Researcher: The target is a DUF4248 domain-containing protein from Marinilabilia, possibly just one domain of it: MEVKIKGCVPKSLFARMYMREGVYARPVEAFTRMLKESREVMDKLRAAGYAPTHKTLTPKQAQIVIDHFGLPDIDSPETKKYFSCSTTVTPSKS

The binder, a nanobody, sits against its helices, loops and first strand, and starts as: DVQLQASGGGSVQAGGSLRLSCVASQNIFKNYISGWYRQVPGSQRERVALIFRDATYYAGSVEGRFTISRDNAKNSIYLQMNNLKPEDSAVYYCRANAKYIYWGQGTQVTVSS

In silico complex, binder last:
């Protein structure tokens, strides 16, 4: 399944897709800390205009995160607003 | 490309246990969101358990009974299912969120009363 980013994504939504509620009390803080712990990712994000105080990620910034940490949890109802899914890459099934 | 192989399903009596395994052809579970989903005919797939880095998530209906784990050396994730109930009967799929979403082929779990 190929996932495309439609536009700017709220950082809080994107963080919750990696940092599940119930496991992390403060998903955005946990996500921001994960980014800061990865120098390579942070260097690429800063070059793309990211700052830790930003509340949204541009498509380029979101793609940098996906390239490093993989696709987030896209099963949330909110994902359809900011992500589109292609059926061109599917897992084996029946 | 990445292939996931799920195994360990079967038939058990209520209260029994099963352990599912999912082996990846590459080391993708170390850094990527992974987990187990299940589906009964006529329903949407439901999330059962996820693992990402050192954190785990469980659906409320399975919390305390199921345990997800990862073995990076074997490129595998596992789902230990204890105190199984008939409502746990489903096809179980493993999934990994790398640059693409990869699914295993599924393994049937059947829990008899």
């Amino acid at each position: 399944m190929e996932v495309k980013i439609k536009g700017c994504v709220p950082k809080s939504l994107f963080a919750r897709m990696y940092m599940r509620e119930g496991v992390y009390a403060r998903p955005v803080e946990a996500f921001t800390r994960m980014l800061k712990e990865s120098r390579e990712v942070m260097d690429k994000l800063r070059a793309a205009g990211y700052a830790p105080t930003h509340k949204t990620l541009t498509p380029k910034q979101a793609q940098i995160v996906i390239d490093h940490f993989g696709l987030p949890d896209i099963d949330s109802p909110e994902t359809k607003k900011y992500f589109s899914c292609s059926t061109t890459v599917t897992p084996s099934k029946s | 490309d990445v292939q996931l192989q799920a195994s360990g399903g079967g038939s058990v009596q209520a209260g029994g246990s099963l352990r599912l395994s999912c082996v990846a052809s590459q080391n993708i579970f170390k850094n990527y969101i992974s987990g187990w989903y299940r589906q009964v005919p006529g329903s949407q797939r439901e999330r059962v358990a996820l693992i990402f880095r050192d954190a785990t998530y469980y659906a409320g209906s399975v919390e305390g009974r199921f345990t997800i784990s990862r073995d990076n050396a074997k490129n595998s994730i596992y789902l230990q299912m204890n105190n199984l109930k008939p409502e746990d009967s489903a096809v179980y799929y493993c999934r990994a969120n790398a640059k693409y979403i990869y699914w295993g082929q599924g393994t049937q779990v059947t829990v008899s009363s």

What holds the two together?

Modeller: Every structure and binding effect here is computed, not measured. Numbering is sequential along each chain. The binder's CDR1 and CDR2 loops cover target residues including Tyr18, Met34 and Phe69. CDR3 hydrogen-bonds to the backbone of target Leu71 and Pro72, while binder Arg47 and Arg95 pair with target Asp73 and Asp75.

Researcher: The first step is Asn31Asp in CDR1, where the asparagine only grazes target Phe69. What happens?

Modeller: A large predicted loss, with no reliable binding pose. So faint a contact does not explain it.

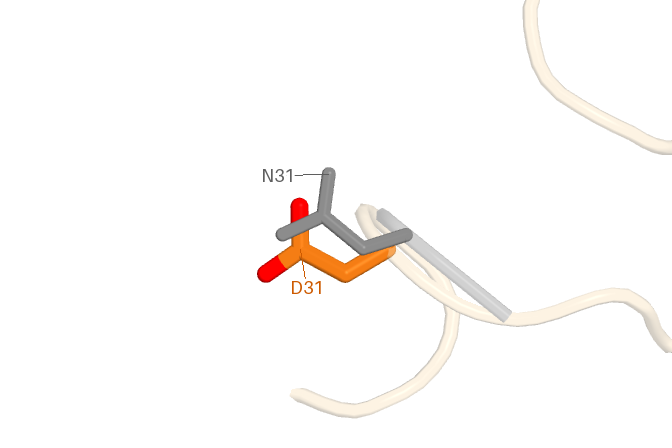
Asn31Asp overlaid on the earlier pose, with the old side chain gray and the new one orange; target residues, blue in these close-ups, are too distant to appear. Here and below, any dashes link polar atoms that lie close in one sampled model; only those that persist from model to model count as bonds in the text.

Researcher: And Arg53Glu in CDR2? The arginine rests on target Met34.

Modeller: The modelled interface deteriorates, and the binder's placement becomes uncertain. Reversing the charge may bring repulsion from nearby target Glu37.

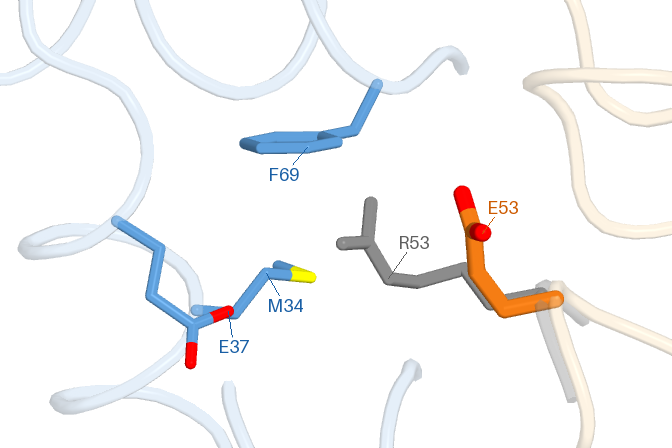
Arg53Glu overlaid on the earlier pose, with target Met34, Glu37 and Phe69.

Researcher: Tyr102 in CDR3 has no consistent target contact. What does Tyr102Asp do?

Modeller: It is predicted to destabilize the complex greatly, leaving no dependable pose. Perhaps the ring supports the binder's own loop in a way a small, charged group cannot.

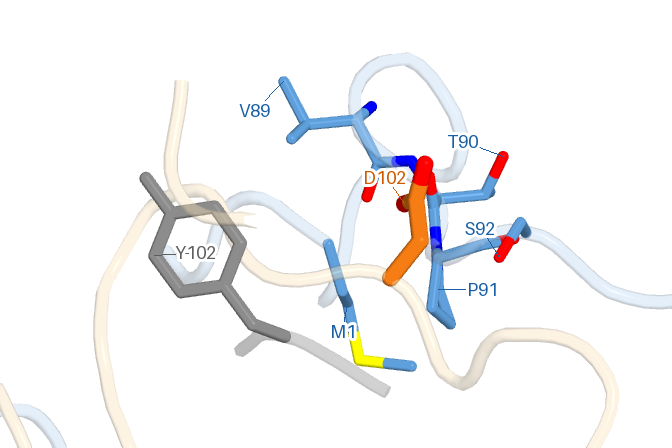
Tyr102Asp overlaid on the earlier pose, with target Met1 and Val89 through Ser92.

Researcher: What about Tyr102Trp at that same position?

Modeller: A large predicted gain, and this becomes the working design. Tryptophan makes no consistent target contact either, but binder Lys99 now touches target Asp67. The benefit may be indirect, with the larger ring settling CDR3.

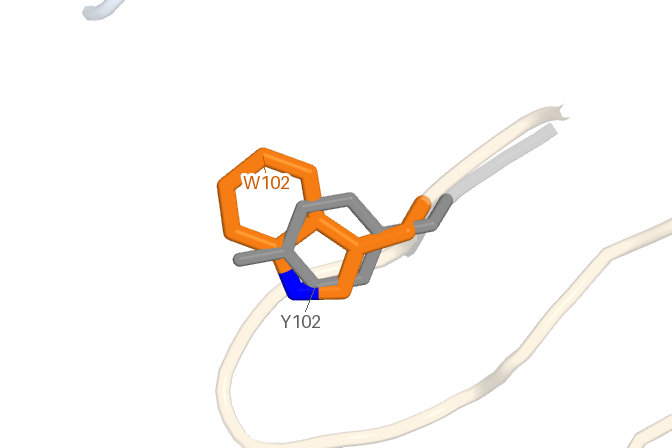
Tyr102Trp, with no target residue near enough to draw.

Researcher: With Trp102 in place, what does Lys99Arg do to that contact with target Asp67?

Modeller: The modelled interface deteriorates sharply, and no clear pose emerges. Both residues are positive, so arginine's broader tip may be the difficulty.

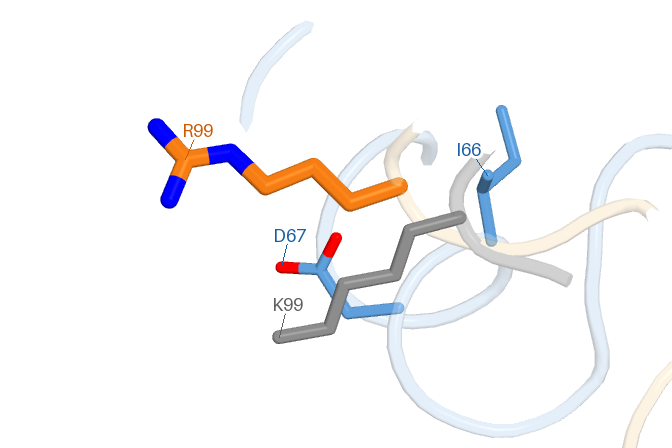
Lys99Arg beside target Ile66 and Asp67.

Researcher: Next is Ile33Leu in CDR1. The isoleucine nestles against target Tyr18 and Pro72.

Modeller: The predicted loss is large, and the binder has no settled position. Leucine is equally large and hydrophobic but branches farther from the backbone, suggesting that this spot selects for shape.

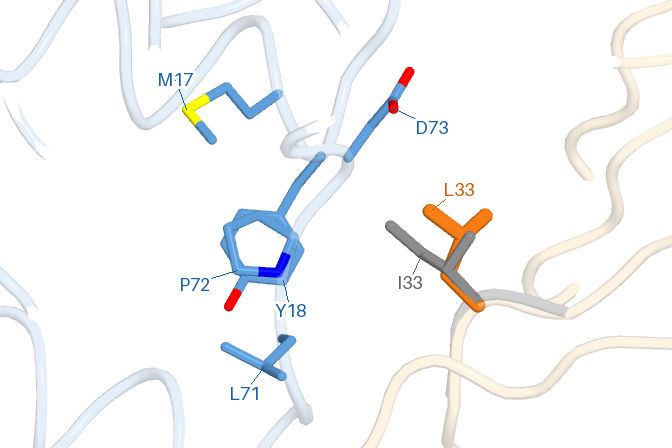
Ile33Leu overlaid on the earlier pose, with target Met17, Tyr18 and Leu71 through Asp73.

Researcher: Its neighbour Tyr32 lies on target Phe69 and Gly70. How does Tyr32Asn fare?

Modeller: It is predicted to destabilize the complex severely, with no trustworthy pose. A short amide probably cannot replace the cover of the whole tyrosine side chain.

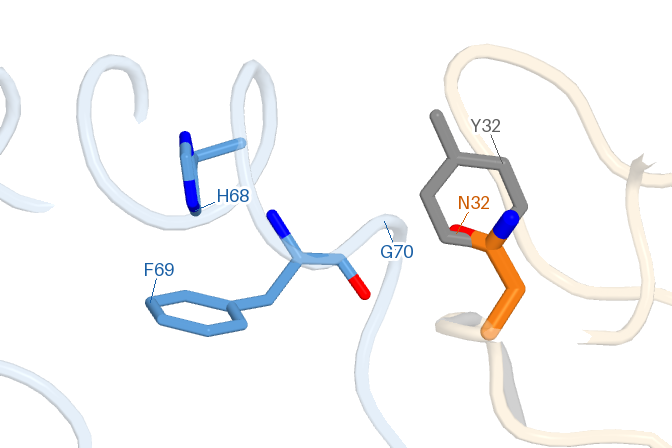
Tyr32Asn overlaid on the earlier pose, with target His68, Phe69 and Gly70.

Researcher: In CDR3, Ala98 shares a backbone hydrogen bond with target Leu71. What about Ala98Pro?

Modeller: A large predicted loss, without a convincing pose. Proline lacks a backbone NH and restricts the chain's bending, either of which could upset this pairing.

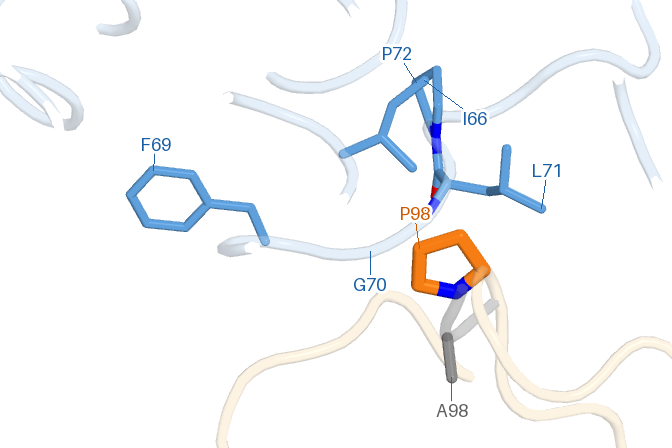
Ala98Pro overlaid on the earlier pose, with target Ile66 and Phe69 through Pro72.

Researcher: Further along, Tyr100 leans on target Glu2. And Tyr100Thr?

Modeller: The modelled interface deteriorates markedly, leaving the pose in doubt. Threonine keeps a hydroxyl but probably lacks the reach to cover the target's first strand.

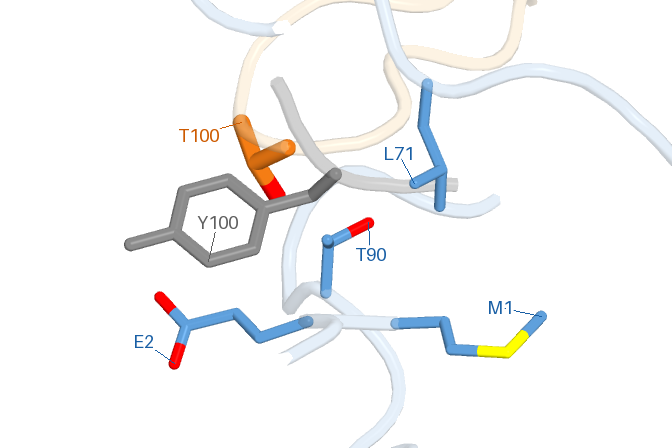
Tyr100Thr beside target Met1, Glu2, Leu71 and Thr90.

Researcher: Tyr57 in CDR2 lies against target Arg20. What comes of Tyr57Phe?

Modeller: A large predicted loss, and no firm placement. Only the hydroxyl goes, hinting that a polar oxygen is useful beside this arginine, though no hydrogen bond to it is evident.

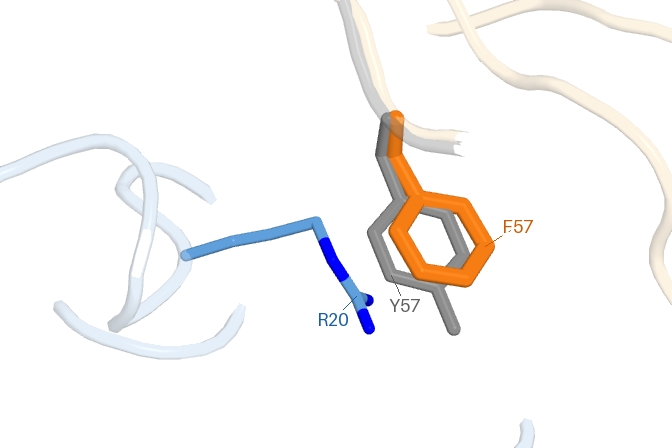
Tyr57Phe overlaid on the earlier pose, with target Arg20.

Researcher: Now Ile101Lys in CDR3. The isoleucine touches target Met1, Val3, Leu71 and Ile74, and its backbone hydrogen-bonds to that of Met1.

Modeller: This mutation is predicted to destabilize the complex strongly, and yields no reliable pose. Those neighbours are all hydrophobic, so burying a charge among them is likely costly.

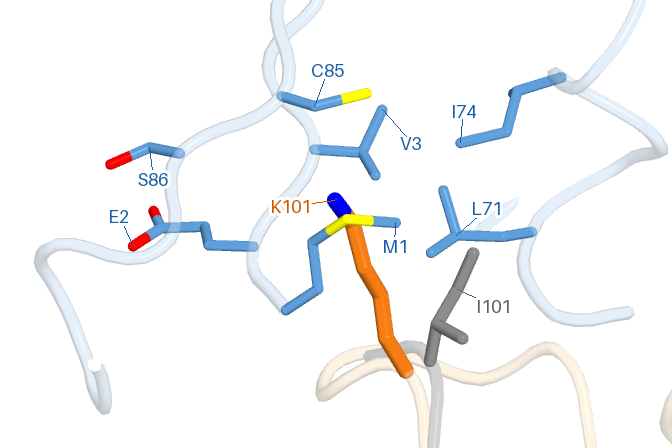
Ile101Lys overlaid on the earlier pose, with target residues including Met1, Val3, Leu71 and Ile74.

Researcher: Back at the binder's ring on target Phe69 and Gly70, what does Tyr32Phe give?

Modeller: The modelled interface deteriorates greatly, with no clear pose. Since asparagine also brings a loss, the position seems to need both ring and hydroxyl, although the contacts reveal no partner for the hydroxyl.

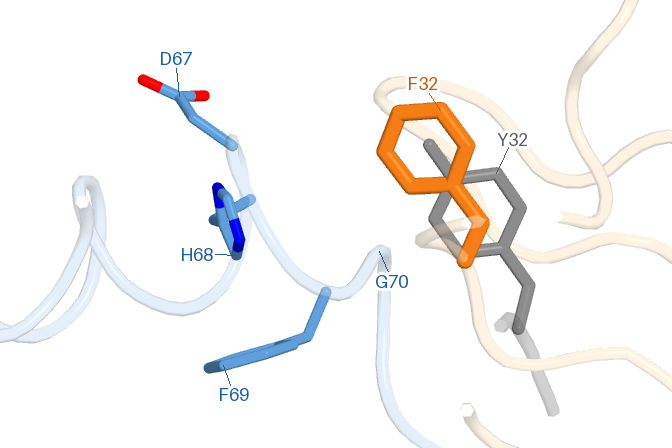
Tyr32Phe beside target Asp67 through Gly70.

Researcher: Asn97 in CDR3 touches target Leu71, pairs with it backbone to backbone, and also hydrogen-bonds to the main chain of Leu71 and Pro72. What about Asn97Arg?

Modeller: The predicted loss is large, and the pose cannot be trusted. Asparagine's compact amide suits close bonding to a backbone, and arginine is probably too long to reproduce that geometry.

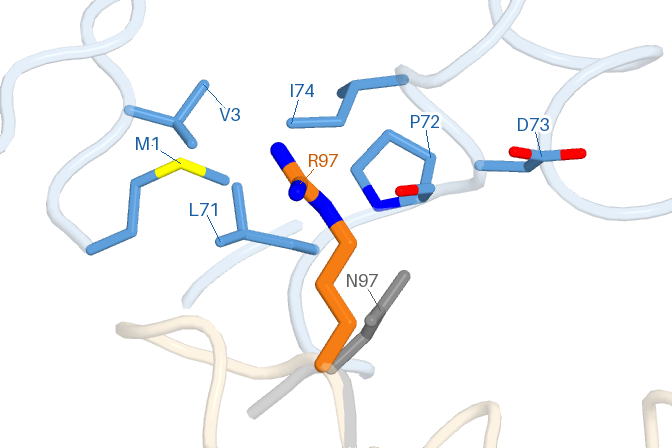
Asn97Arg overlaid on the earlier pose, with target Met1, Val3 and Leu71 through Ile74.

Researcher: And Ala98Thr, where the alanine's backbone bonds to target Leu71?

Modeller: It is predicted to destabilize the complex. Thr98 keeps that bond, and binder Leu50 gains contact with target Asp73. However, binder Asn97 loses its backbone pairing with Leu71, and Lys99 leaves target Asp67. Branching next to the backbone may shift the loop.

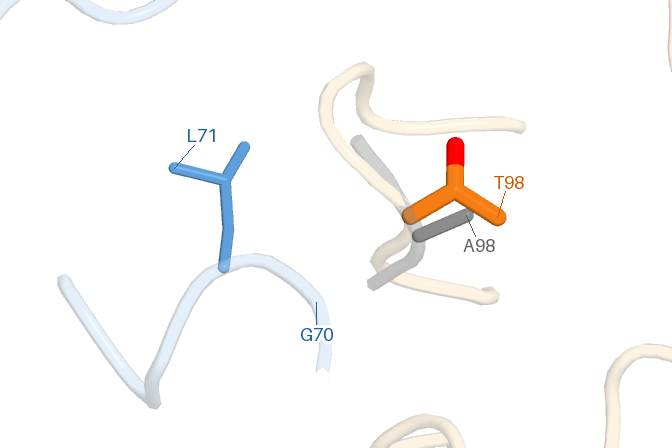
Ala98Thr beside target Gly70 and Leu71.

Researcher: In the working design, binder Arg53 touches target Met34 and also forms a salt bridge with Glu37. What does Arg53Asn do?

Modeller: The modelled interface deteriorates steeply, with no dependable pose. Short, neutral asparagine presumably supplies neither the reach nor the charge.

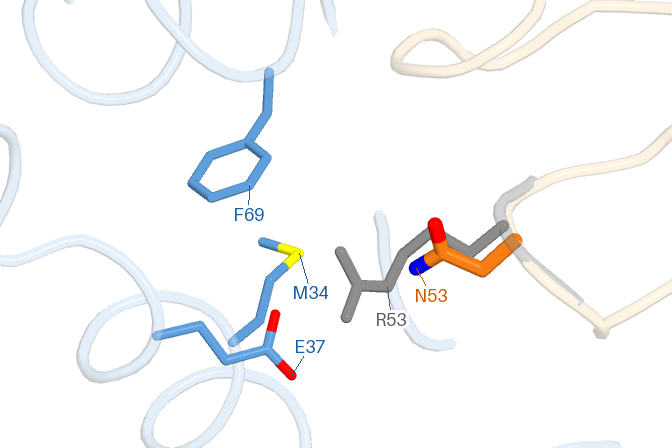
Arg53Asn overlaid on the earlier pose, with target Met34, Glu37 and Phe69.

Researcher: Next is Tyr57Asp, replacing the binder's ring against target Arg20.

Modeller: The modelled interface improves, so Asp57 joins Trp102 in the working design. It keeps contact with target Arg20, adds a salt bridge to it and touches Val23, though binder Lys99 loses target Asp67. Charge pairing probably outweighs the missing ring, consistent with phenylalanine lacking any polar group to offer.

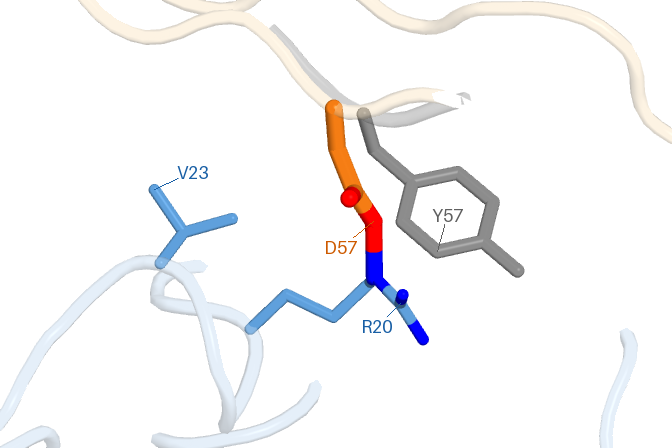
Tyr57Asp beside target Arg20 and Val23.

Researcher: On that background, how does Arg53His fare? The arginine still meets target Met34 and Glu37.

Modeller: A large predicted loss, and the placement is uncertain. Histidine is shorter and mostly neutral, so like glutamate and asparagine it probably cannot sustain the salt bridge.

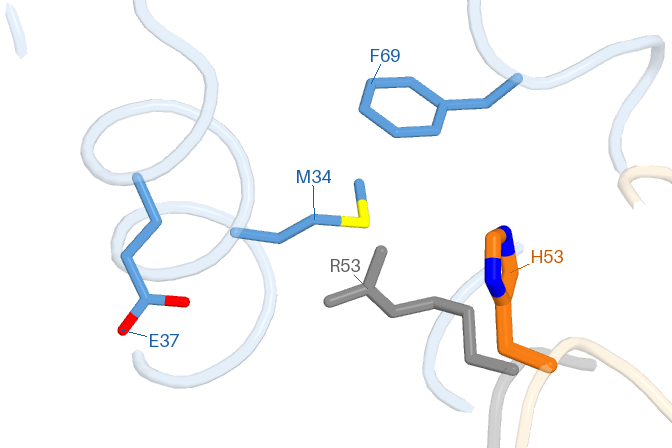
Arg53His overlaid on the earlier pose, with target Met34, Glu37 and Phe69.

Researcher: And Ala98Leu, again at the backbone bond to target Leu71?

Modeller: The modelled interface holds about level, so alanine stays. Leu98 keeps the bond, and binder Lys99 regains target Asp67, with a salt bridge. Meanwhile binder Asn97 loses its backbone pairing with Leu71, and Tyr100 loses contact with target Met1. These changes may cancel out.

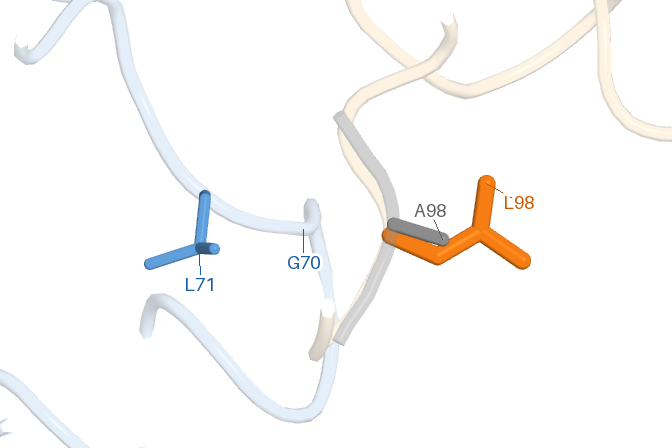
Ala98Leu beside target Gly70 and Leu71.

Researcher: Which design comes out best overall?

Modeller: The one carrying Tyr102Trp and Tyr57Asp: DVQLQASGGGSVQAGGSLRLSCVASQNIFKNYISGWYRQVPGSQRERVALIFRDATDYAGSVEGRFTISRDNAKNSIYLQMNNLKPEDSAVYYCRANAKYIWWGQGTQVTVSS

It shows a large predicted gain over the start, with moderate confidence in the interface. In this complex, binder Trp102 also rests on target Pro91.

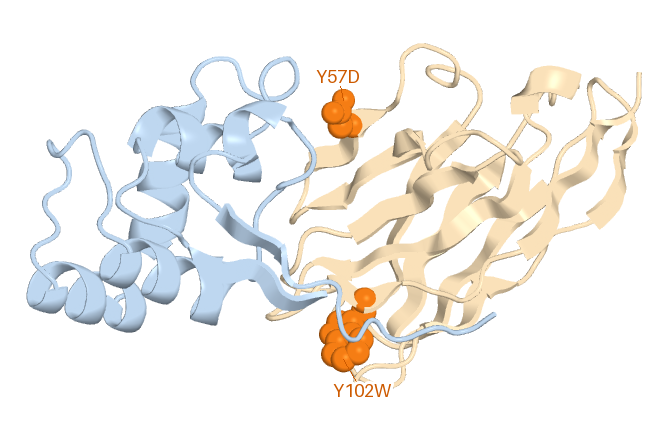
The final complex, with the target pale blue, the binder pale orange and the mutated side chains as orange spheres.

Researcher: So what does this target want from a binder?

Modeller: The predictions favor matched charges: aspartate at binder position 57 for target Arg20, and arginine at 53 for target Glu37. Binder Arg47 and Arg95 pair with the target's aspartates, though neither is varied here.

For packing, they favor binder Ile33 against target Tyr18 and Pro72, Ile101 against the hydrophobic patch around Met1 and Ile74, and tyrosines at 32 and 100. Binder Asn97 and Ala98 secure the backbone of target Leu71, with leucine tolerated at 98. Tryptophan is preferred at 102, and Asn31 and Lys99 are best kept.

They argue against lysine at 101, aspartate at 31 or 102, arginine at 97, and proline or threonine at 98. Even mild-looking swaps deserve caution: removing a tyrosine hydroxyl at 32 or 57, or exchanging isoleucine for leucine at 33, brings a large predicted loss.